A leucine in a helix, with a lysine and a second leucine close by, marks the site considered here on an MPN domain-containing protein from Pseudomonadota. The binder is a 122-residue nanobody. All structures and effects described come from a structure prediction model and may not reflect real binding.

Target sequence: MLFIQILPGQYQPAHNDDVIAEATHIYNQYLDRGTSLSSPIEAGKYIKLKLIAYEYEVFMVLFLDNQHRIISCDELFRGTINAANVYPREVVKAALLHNAAAVILAHNHPSGISEASQADISITEKLKSALDLVDITVLDHLVCGSDVYSLKEHGYL

Starting nanobody: QVQLVESGGGLVQPGGSLRLSCAASGFSFSEAAFGWYRQAPGKQRELVARFLDGDHKNYADSVKGRFTISGDNAKNTVYLQMNSLKPEDTAVYYCNALPLDFDDDDLVYAYWGQGTQVTVSS

This is the structural model for those sequences.
């Protein structure tokens, strides 16, 4: 059982949300010190922490610099995620405004199913094509259910 | 009709300067992303510089500190100021535009100019 300190020498049991928030904060500190996201495993851990608290589907984009360090992690779309409600123009605008060199796409399935759907594959192809026009690389699309599913590791990127 | 017209290329000695212009029409200039690309003989086309409205500018490492991209909304024109030119900068330079204000959010199109030759030789 984890405890959270409320005063010097005074502790109470941590709630799950407190534990997740502190883990996310610690991980962000490591990334802010210039640690790059170099693998699907590292990106998956970060994204799982960001998405685990959502009870609904969200679509997030990690904007990365030339060294693959996180510039920003933005929630761009919410609700049932499909090709009709993910807008490539909005992702391109956001990536250019952040001055990103690369992106990692991510969304969650609150049901726990982590395998990519055909809609997830189609959205990824659309976004890759749009971002290629401005030389911004889509490094991966991560689907977060009970596990993290990488479209790149499964040959879809 | 979207139209991009480059000008300002030519022959210049090493260390010299050129200013390329790209006149744009057929879309909202202030709501577009612009880029300059170049292609040397026998090489793939590469990004040189890009910009989106105001201060969102990127440069290839090979040109940082020597090239400056800018825009003039009144003239609907994008510029590439090229200083301290090297023989390695010899290429055809292309203007590229992505209009981002169209109503159809799932369609993103790139438009290209015809290119202008830049030759740097002694």
């Amino acid at each position: 059982m984890l405890f959270i300190q409320i005063l010097p020498g005074q502790y109470q049991p941590a709630h799950n949300d407190d534990v997740i928030a502190e883990a996310t904060h610690i991980y962000n500190q490591y990334l802010d010190r210039g640690t790059s996201l170099s693998s699907p495993i590292e990106a998956g851990k970060y994204i799982k922490l960001k998405l685990i608290a959502y009870e609904y589907e969200v679509f997030m984009v990690l904007f990365l610099d030339n060294q693959h360090r996180i510039i920003s992690c933005d929630e761009l779309f919410r609700g049932t995620i499909n090709a009709a409600n993910v807008y490539p123009r909005e992702v391109v605008k956001a990536a250019l405004l952040h001055n990103a060199a690369a992106v990692i796409l991510a969304h969650n399935h609150p049901s726990g199913i982590s395998e990519a759907s055909q809609a997830d594959i189609s959205i990824t192809e659309k976004l890759k094509s749009a971002l290629d026009l401005v030389d911004i690389t889509v490094l991966d699309h991560l689907v977060c259910g009970s596990d993290v599913y990488s479209l790149k590791e499964h040959g879809y990127l | 009709q979207v139209q991009l017209v480059e000008s300002g290329g030519g022959l210049v000695q090493p260390g010299g300067s050129l200013r390329l212009s790209c006149a744009a029409s057929g879309f909202s200039f202030s709501e577009a992303a612009f880029g300059w690309y170049r292609q040397a003989p026998g090489k793939q086309r590469e990004l040189v510089a890009r910009f989106l409205d105001g201060d969102h500018k990127n440069y290839a490492d090979s040109v940082k500190g020597r090239f400056t991209i800018s825009g003039d909304n009144a003239k609907n024109t994008v510029y590439l100021q090229m200083n301290s030119l090297k023989p390695e900068d010899t290429a055809v330079y292309y203007c590229n535009a992505l209009p981002l204000d169209f109503d159809d959010d799932d369609l993103v199109y790139a438009y290209w100019g015809q290119g202008t030759q830049v030759t740097v030789s002694s």

Residues are numbered sequentially along each chain, not by an antibody scheme. At the outset, the nanobody's CDR2 lies against that leucine, target L96, while CDR3 reaches target R89, K126 and L133. Each step makes one mutation in the working design, the best nanobody so far.

## Step 1: R50G

R50, in CDR2, packs against target L96 and I136 and hydrogen-bonds to the backbone of target A100 and V134. Replacing it with glycine is predicted to reduce binding sharply. The model can no longer place the nanobody with confidence, probably because glycine offers neither arginine's long aliphatic stem nor its hydrogen-bonding tip. R50 stays.

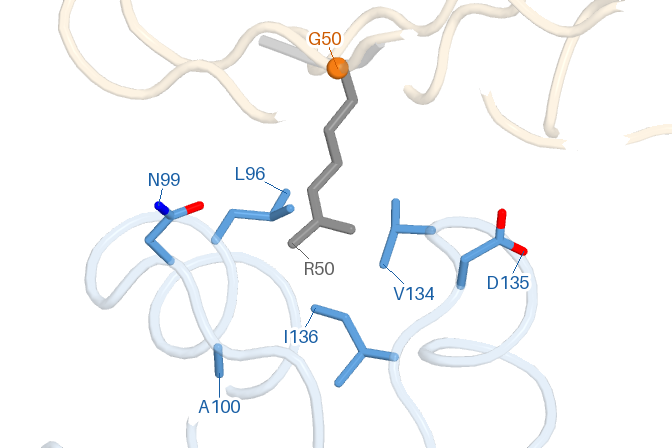
R50G overlaid on the earlier pose near target L96, A100, V134 and I136, with the old side chain gray, the new one orange and target residues blue. Each close-up shows one of several predicted models, with close polar atoms joined by dashes; the description keeps to bonds found in a majority of the models.

## Step 2: R50N

The same arginine, which bridges target L96 and the backbone of V134, now becomes asparagine. Versus the working design, this variant is probably the weaker binder. N50 only grazes target L96 and V134, and binder L98 loses contact with target L133. Asparagine can form hydrogen bonds but seems too short to reach arginine's partners, and it is discarded.

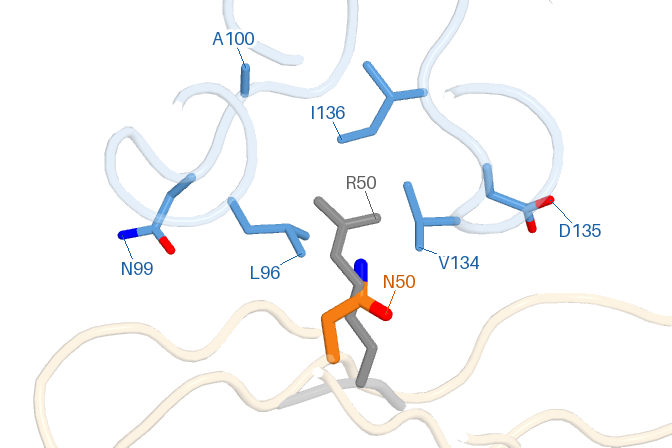
R50N beside target L96, A100, V134 and I136.

## Step 3: L52S

L52, also in CDR2, rests on target L96 and L97. With serine here, the nanobody is predicted to be a far worse binder than the working design. No reliable pose emerges, suggesting that a small polar group cannot replace leucine's cover over this hydrophobic patch. L52 is retained.

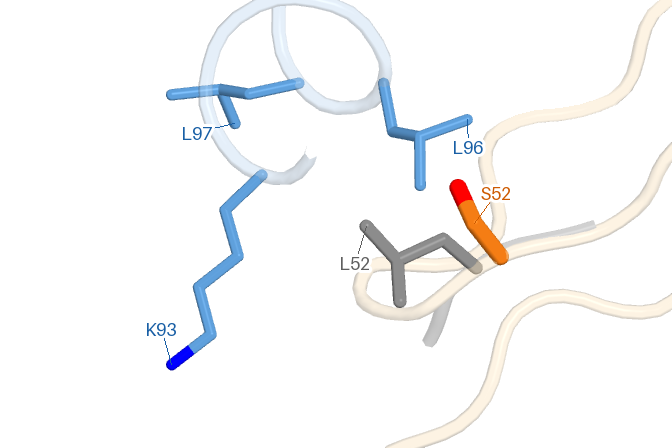
L52S with target K93, L96 and L97.

## Step 4: D106K

D106, in CDR3, forms a salt bridge with target K126, and lysine reverses its charge. The predicted affinity comes out about even with the working design's. K106 finds no lasting partner, and binder L100 loses its packing on target R89. The salt bridge apparently contributes little, as is common for exposed ion pairs. The mutation is not kept.

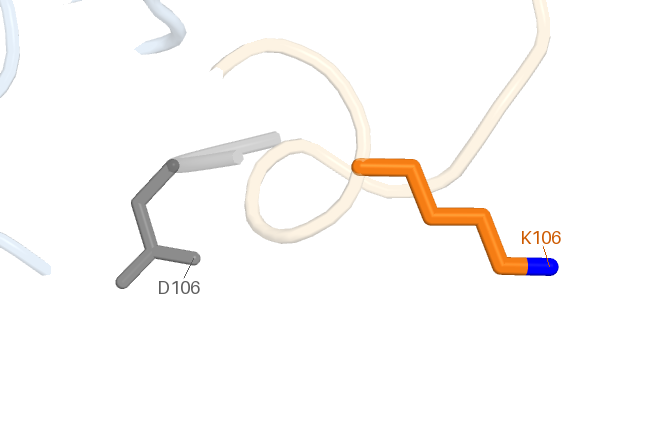
D106K, with the old binder overlaid on the new pose and no target residue near enough to draw.

## Step 5: D101Q

D101, in CDR3, only brushes target R89. The glutamine variant is expected to roughly match the working design. Q101 makes a backbone hydrogen bond to R89, and the backbone of binder K57 gains one to target N99, but binder L100 slips off R89. These changes may simply cancel, and D101 remains.

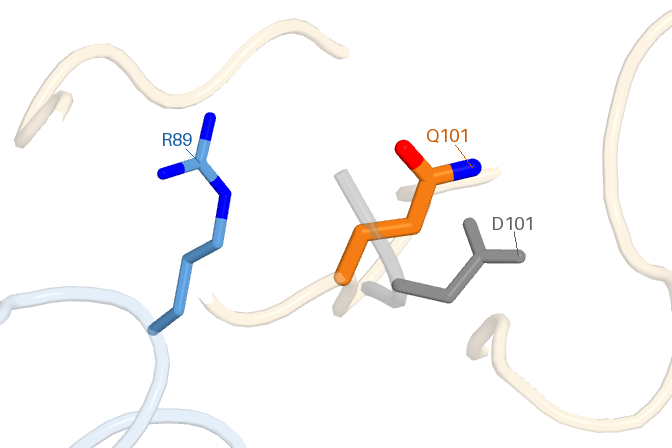
D101Q next to target R89.

## Step 6: A110L

A110, in CDR3, packs against target L133, and leucine enlarges it. By the model's reckoning, the variant binds about as well as the working design. L110 touches the same target leucine, while binder L100 again leaves target R89. The extra bulk seems to fit without finding new surface to bury, so alanine is kept.

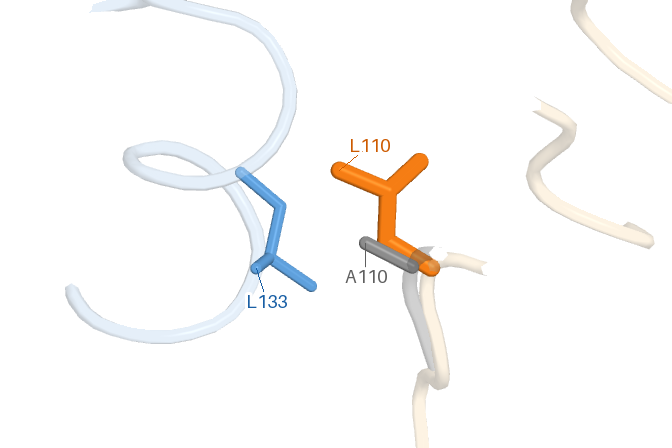
A110L against target L133.

## Step 7: A33V

A33, in CDR1, makes only glancing contact with target L96. Changing it to valine is predicted to improve binding. V33 now packs on L96, and CDR3 gains contacts too: F102 with target R89, and V108 and the backbone of D103 with target K126. Valine's added methyl groups probably fill a gap beside L96 and help seat the nanobody. A33V joins the working design.

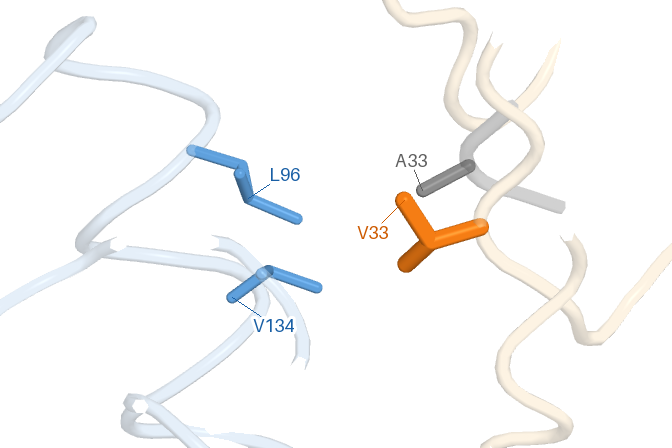
A33V with target L96 and V134.

## Step 8: N58G

N58, in CDR2, packs against target N99 and hydrogen-bonds to it. The glycine variant is probably a much weaker binder than the working design. G58 hardly reaches N99, and although binder H56 gains contact with target K93, binder L100 and F102 lose their packing on target K93 and R89, respectively. Glycine's flexibility may loosen CDR2 and shift the whole fit. It is not adopted.

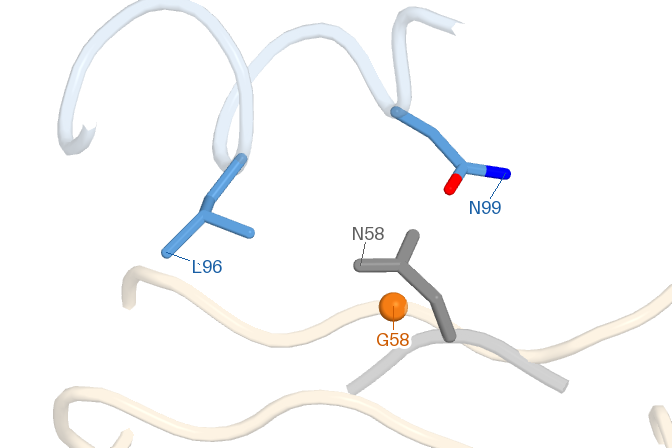
N58G near target L96 and N99.

## Step 9: N58R

The asparagine facing target N99 is next exchanged for arginine. The model rates this variant a worse binder than the working design. R58 still hydrogen-bonds to N99, but binder L52 loses its packing on target K93. Keeping the hydrogen bond is evidently not enough, and a long, charged side chain may disturb its neighbours. Arginine is set aside.

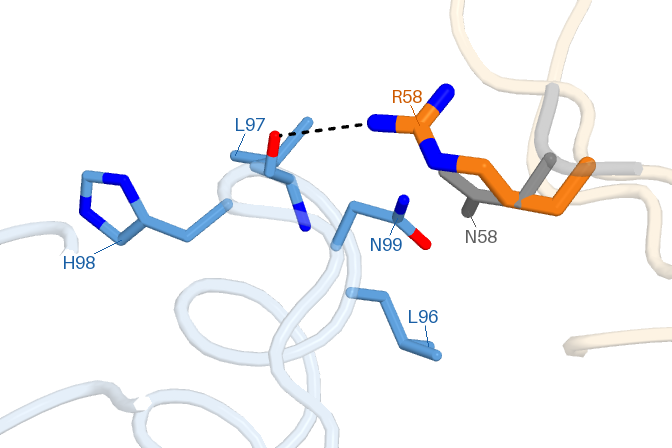
R58 in place of N58, with target L96, L97, H98 and N99.

## Step 10: D106Y

In the present working design, D106 only skims target K126. With tyrosine in its place, predicted affinity comes out behind. Y106 makes no persistent contact, and binder D103 and V108 both lose hold of K126. Since lysine was tolerated earlier, the aromatic ring is a likelier culprit than the missing negative charge, perhaps because it reshapes CDR3. D106 stays.

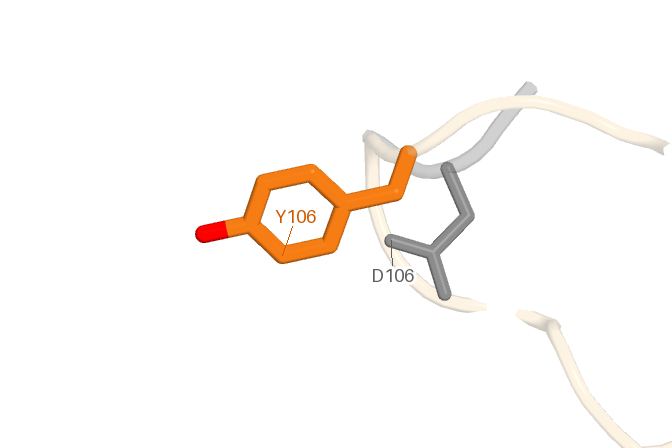
D106Y, with no target residue close enough to be shown.

## Step 11: D103N

D103, in CDR3, hydrogen-bonds through its backbone to target K126. Asparagine keeps its shape but removes its charge, and the variant is expected to underperform the working design. The backbone bond survives, so the contacts do not explain the loss. Weaker attraction to target R89 and K126 is one possibility. The aspartate is retained.

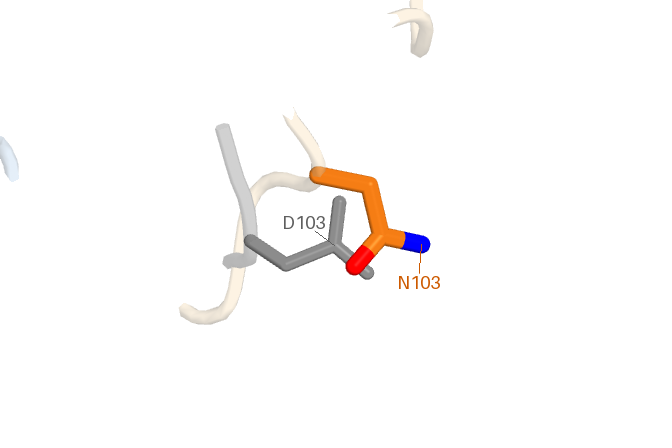
D103N, with no target residue within drawing range.

## Step 12: E31Y

E31, in CDR1, has no consistent contact with the target. By the model's reckoning, the tyrosine variant is a far weaker binder than the working design. Its pose is uncertain, and no lost contact of E31 accounts for that. The glutamate, which is kept, may matter through its charge or the shape of CDR1.

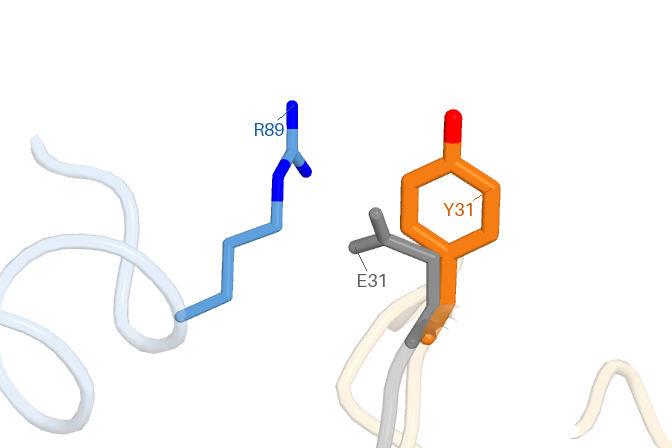
E31Y and target R89.

## Step 13: L52E

L52 now packs on target K93 and L96. Substituting glutamate is predicted to reduce binding greatly, and the model finds no convincing pose. Glutamate could in principle pair with K93, but burying a carboxylate against L96 would be costly. Together with the serine result, this suggests that position 52 needs a hydrophobic side chain. Leucine stays.

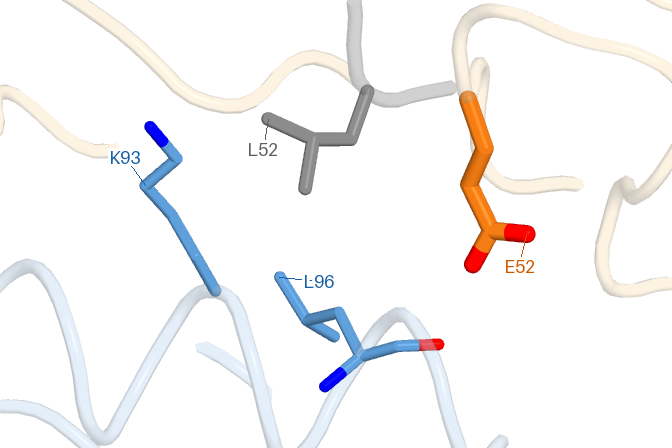
L52E laid onto the earlier pose, with target K93 and L96.

## Step 14: L100N

Binder L100, in CDR3, lies against target V92 and K93. The variant with asparagine, similar in size but polar, is probably much weaker than the working design. It cannot be positioned confidently. An amide is likely a poor partner for valine and the aliphatic stem of lysine, and the mutation is dropped.

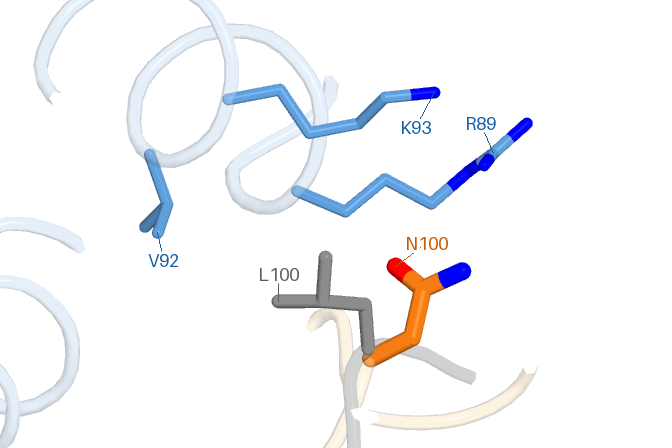
L100N laid onto the earlier pose, with target R89, V92 and K93.

## Step 15: N58T

N58, still packed against and hydrogen-bonded to target N99, becomes threonine. This variant is predicted to be a better binder than the working design. Yet T58 makes only slight contact with N99, and binder L100 loses target V92, so the contacts do not explain the gain. Compact, β-branched threonine may steady the strand in a way that glycine and arginine do not. N58T is carried forward with A33V.

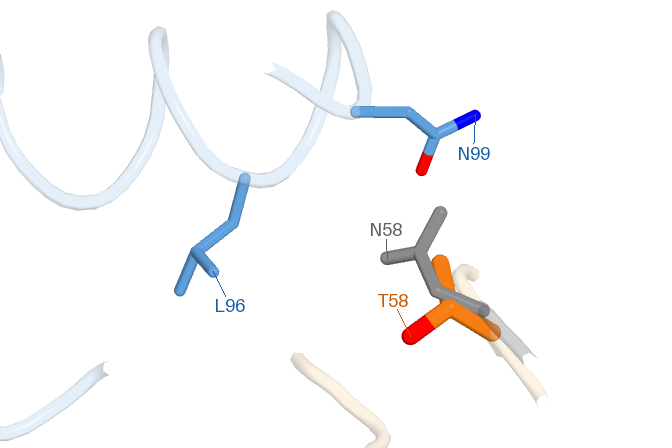
N58T near target L96 and N99.

## Step 16: L100Y

Binder L100, now resting on target K93, is changed to tyrosine. The variant's predicted affinity falls far behind the working design's, and no dependable pose is found. Asparagine was probably too polar here and tyrosine may be too bulky, which points to a snug, aliphatic fit. L100 is kept.

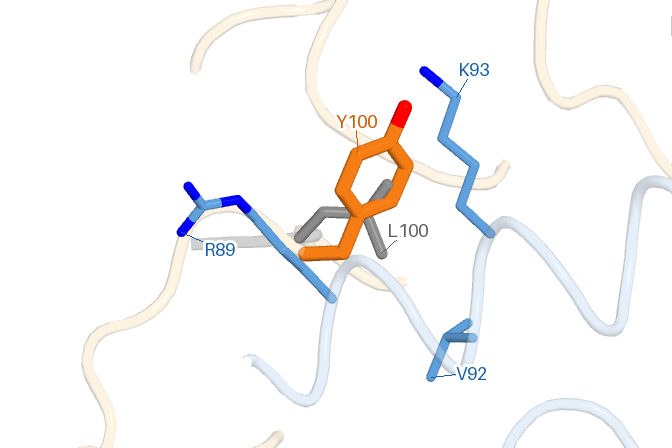
L100Y with target R89, V92 and K93.

## Step 17: D106Y

Tyrosine is tried at position 106 again, now with T58 present and D106 making no stable target contact. The variant is expected to underperform the working design by a wide margin. Y106 also lacks a steady partner, while binder F102 loses its contacts with target R89 and K126, and D103 its packing on R89. As before, the ring seems to act indirectly by unsettling CDR3. The mutation is not kept.

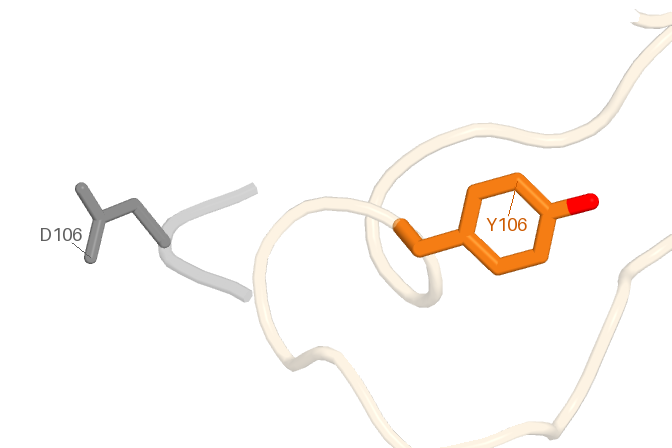
D106Y, with the old binder superimposed on the new pose and no target residue near enough to appear.

## The resulting design

The best design is A33V/N58T. It is predicted to bind far better than the starting nanobody, with moderate confidence in the modelled interface.

Final sequence: QVQLVESGGGLVQPGGSLRLSCAASGFSFSEAVFGWYRQAPGKQRELVARFLDGDHKTYADSVKGRFTISGDNAKNTVYLQMNSLKPEDTAVYYCNALPLDFDDDDLVYAYWGQGTQVTVSS

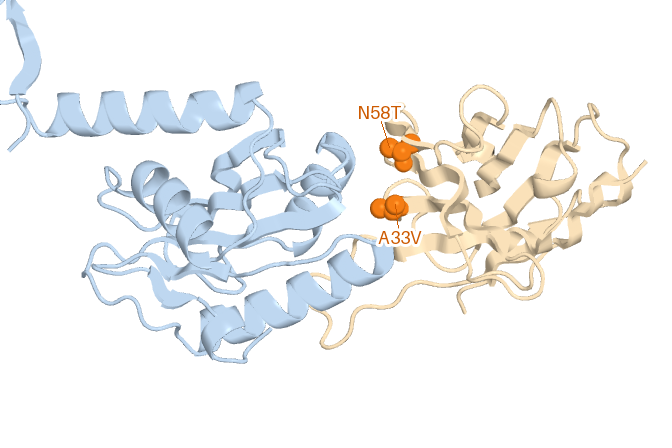
The final complex, with the target pale blue, the binder pale orange and the side chains of V33 and T58 as orange spheres.

## What the target wants

The predictions favor hydrophobic cover over the target helix bearing K93, L96 and L97, supplied by binder V33, L52 and L100. Valine does better than alanine at 33. Polar replacements at 52 and 100 are best avoided, as is tyrosine at 100.

Position 50 calls for arginine's reach. In the final model it packs on target L96 and V134, hydrogen-bonds to the V134 backbone and forms a salt bridge with target D135, which framework Y37 also contacts. At 58, threonine is preferred to asparagine, glycine or arginine, despite scarcely touching target N99.

CDR3 holds the rest of the site. F102 and V108 pack around target A130, and V108 and A110 meet target L133, where a larger residue at 110 adds no predicted benefit. Aspartate is favored over asparagine at 103, and ends up in a salt bridge with target R89. The charges at 101 and 106 appear dispensable, but the predictions argue against tyrosine at 106 or 31, even though neither position holds a steady contact with the target.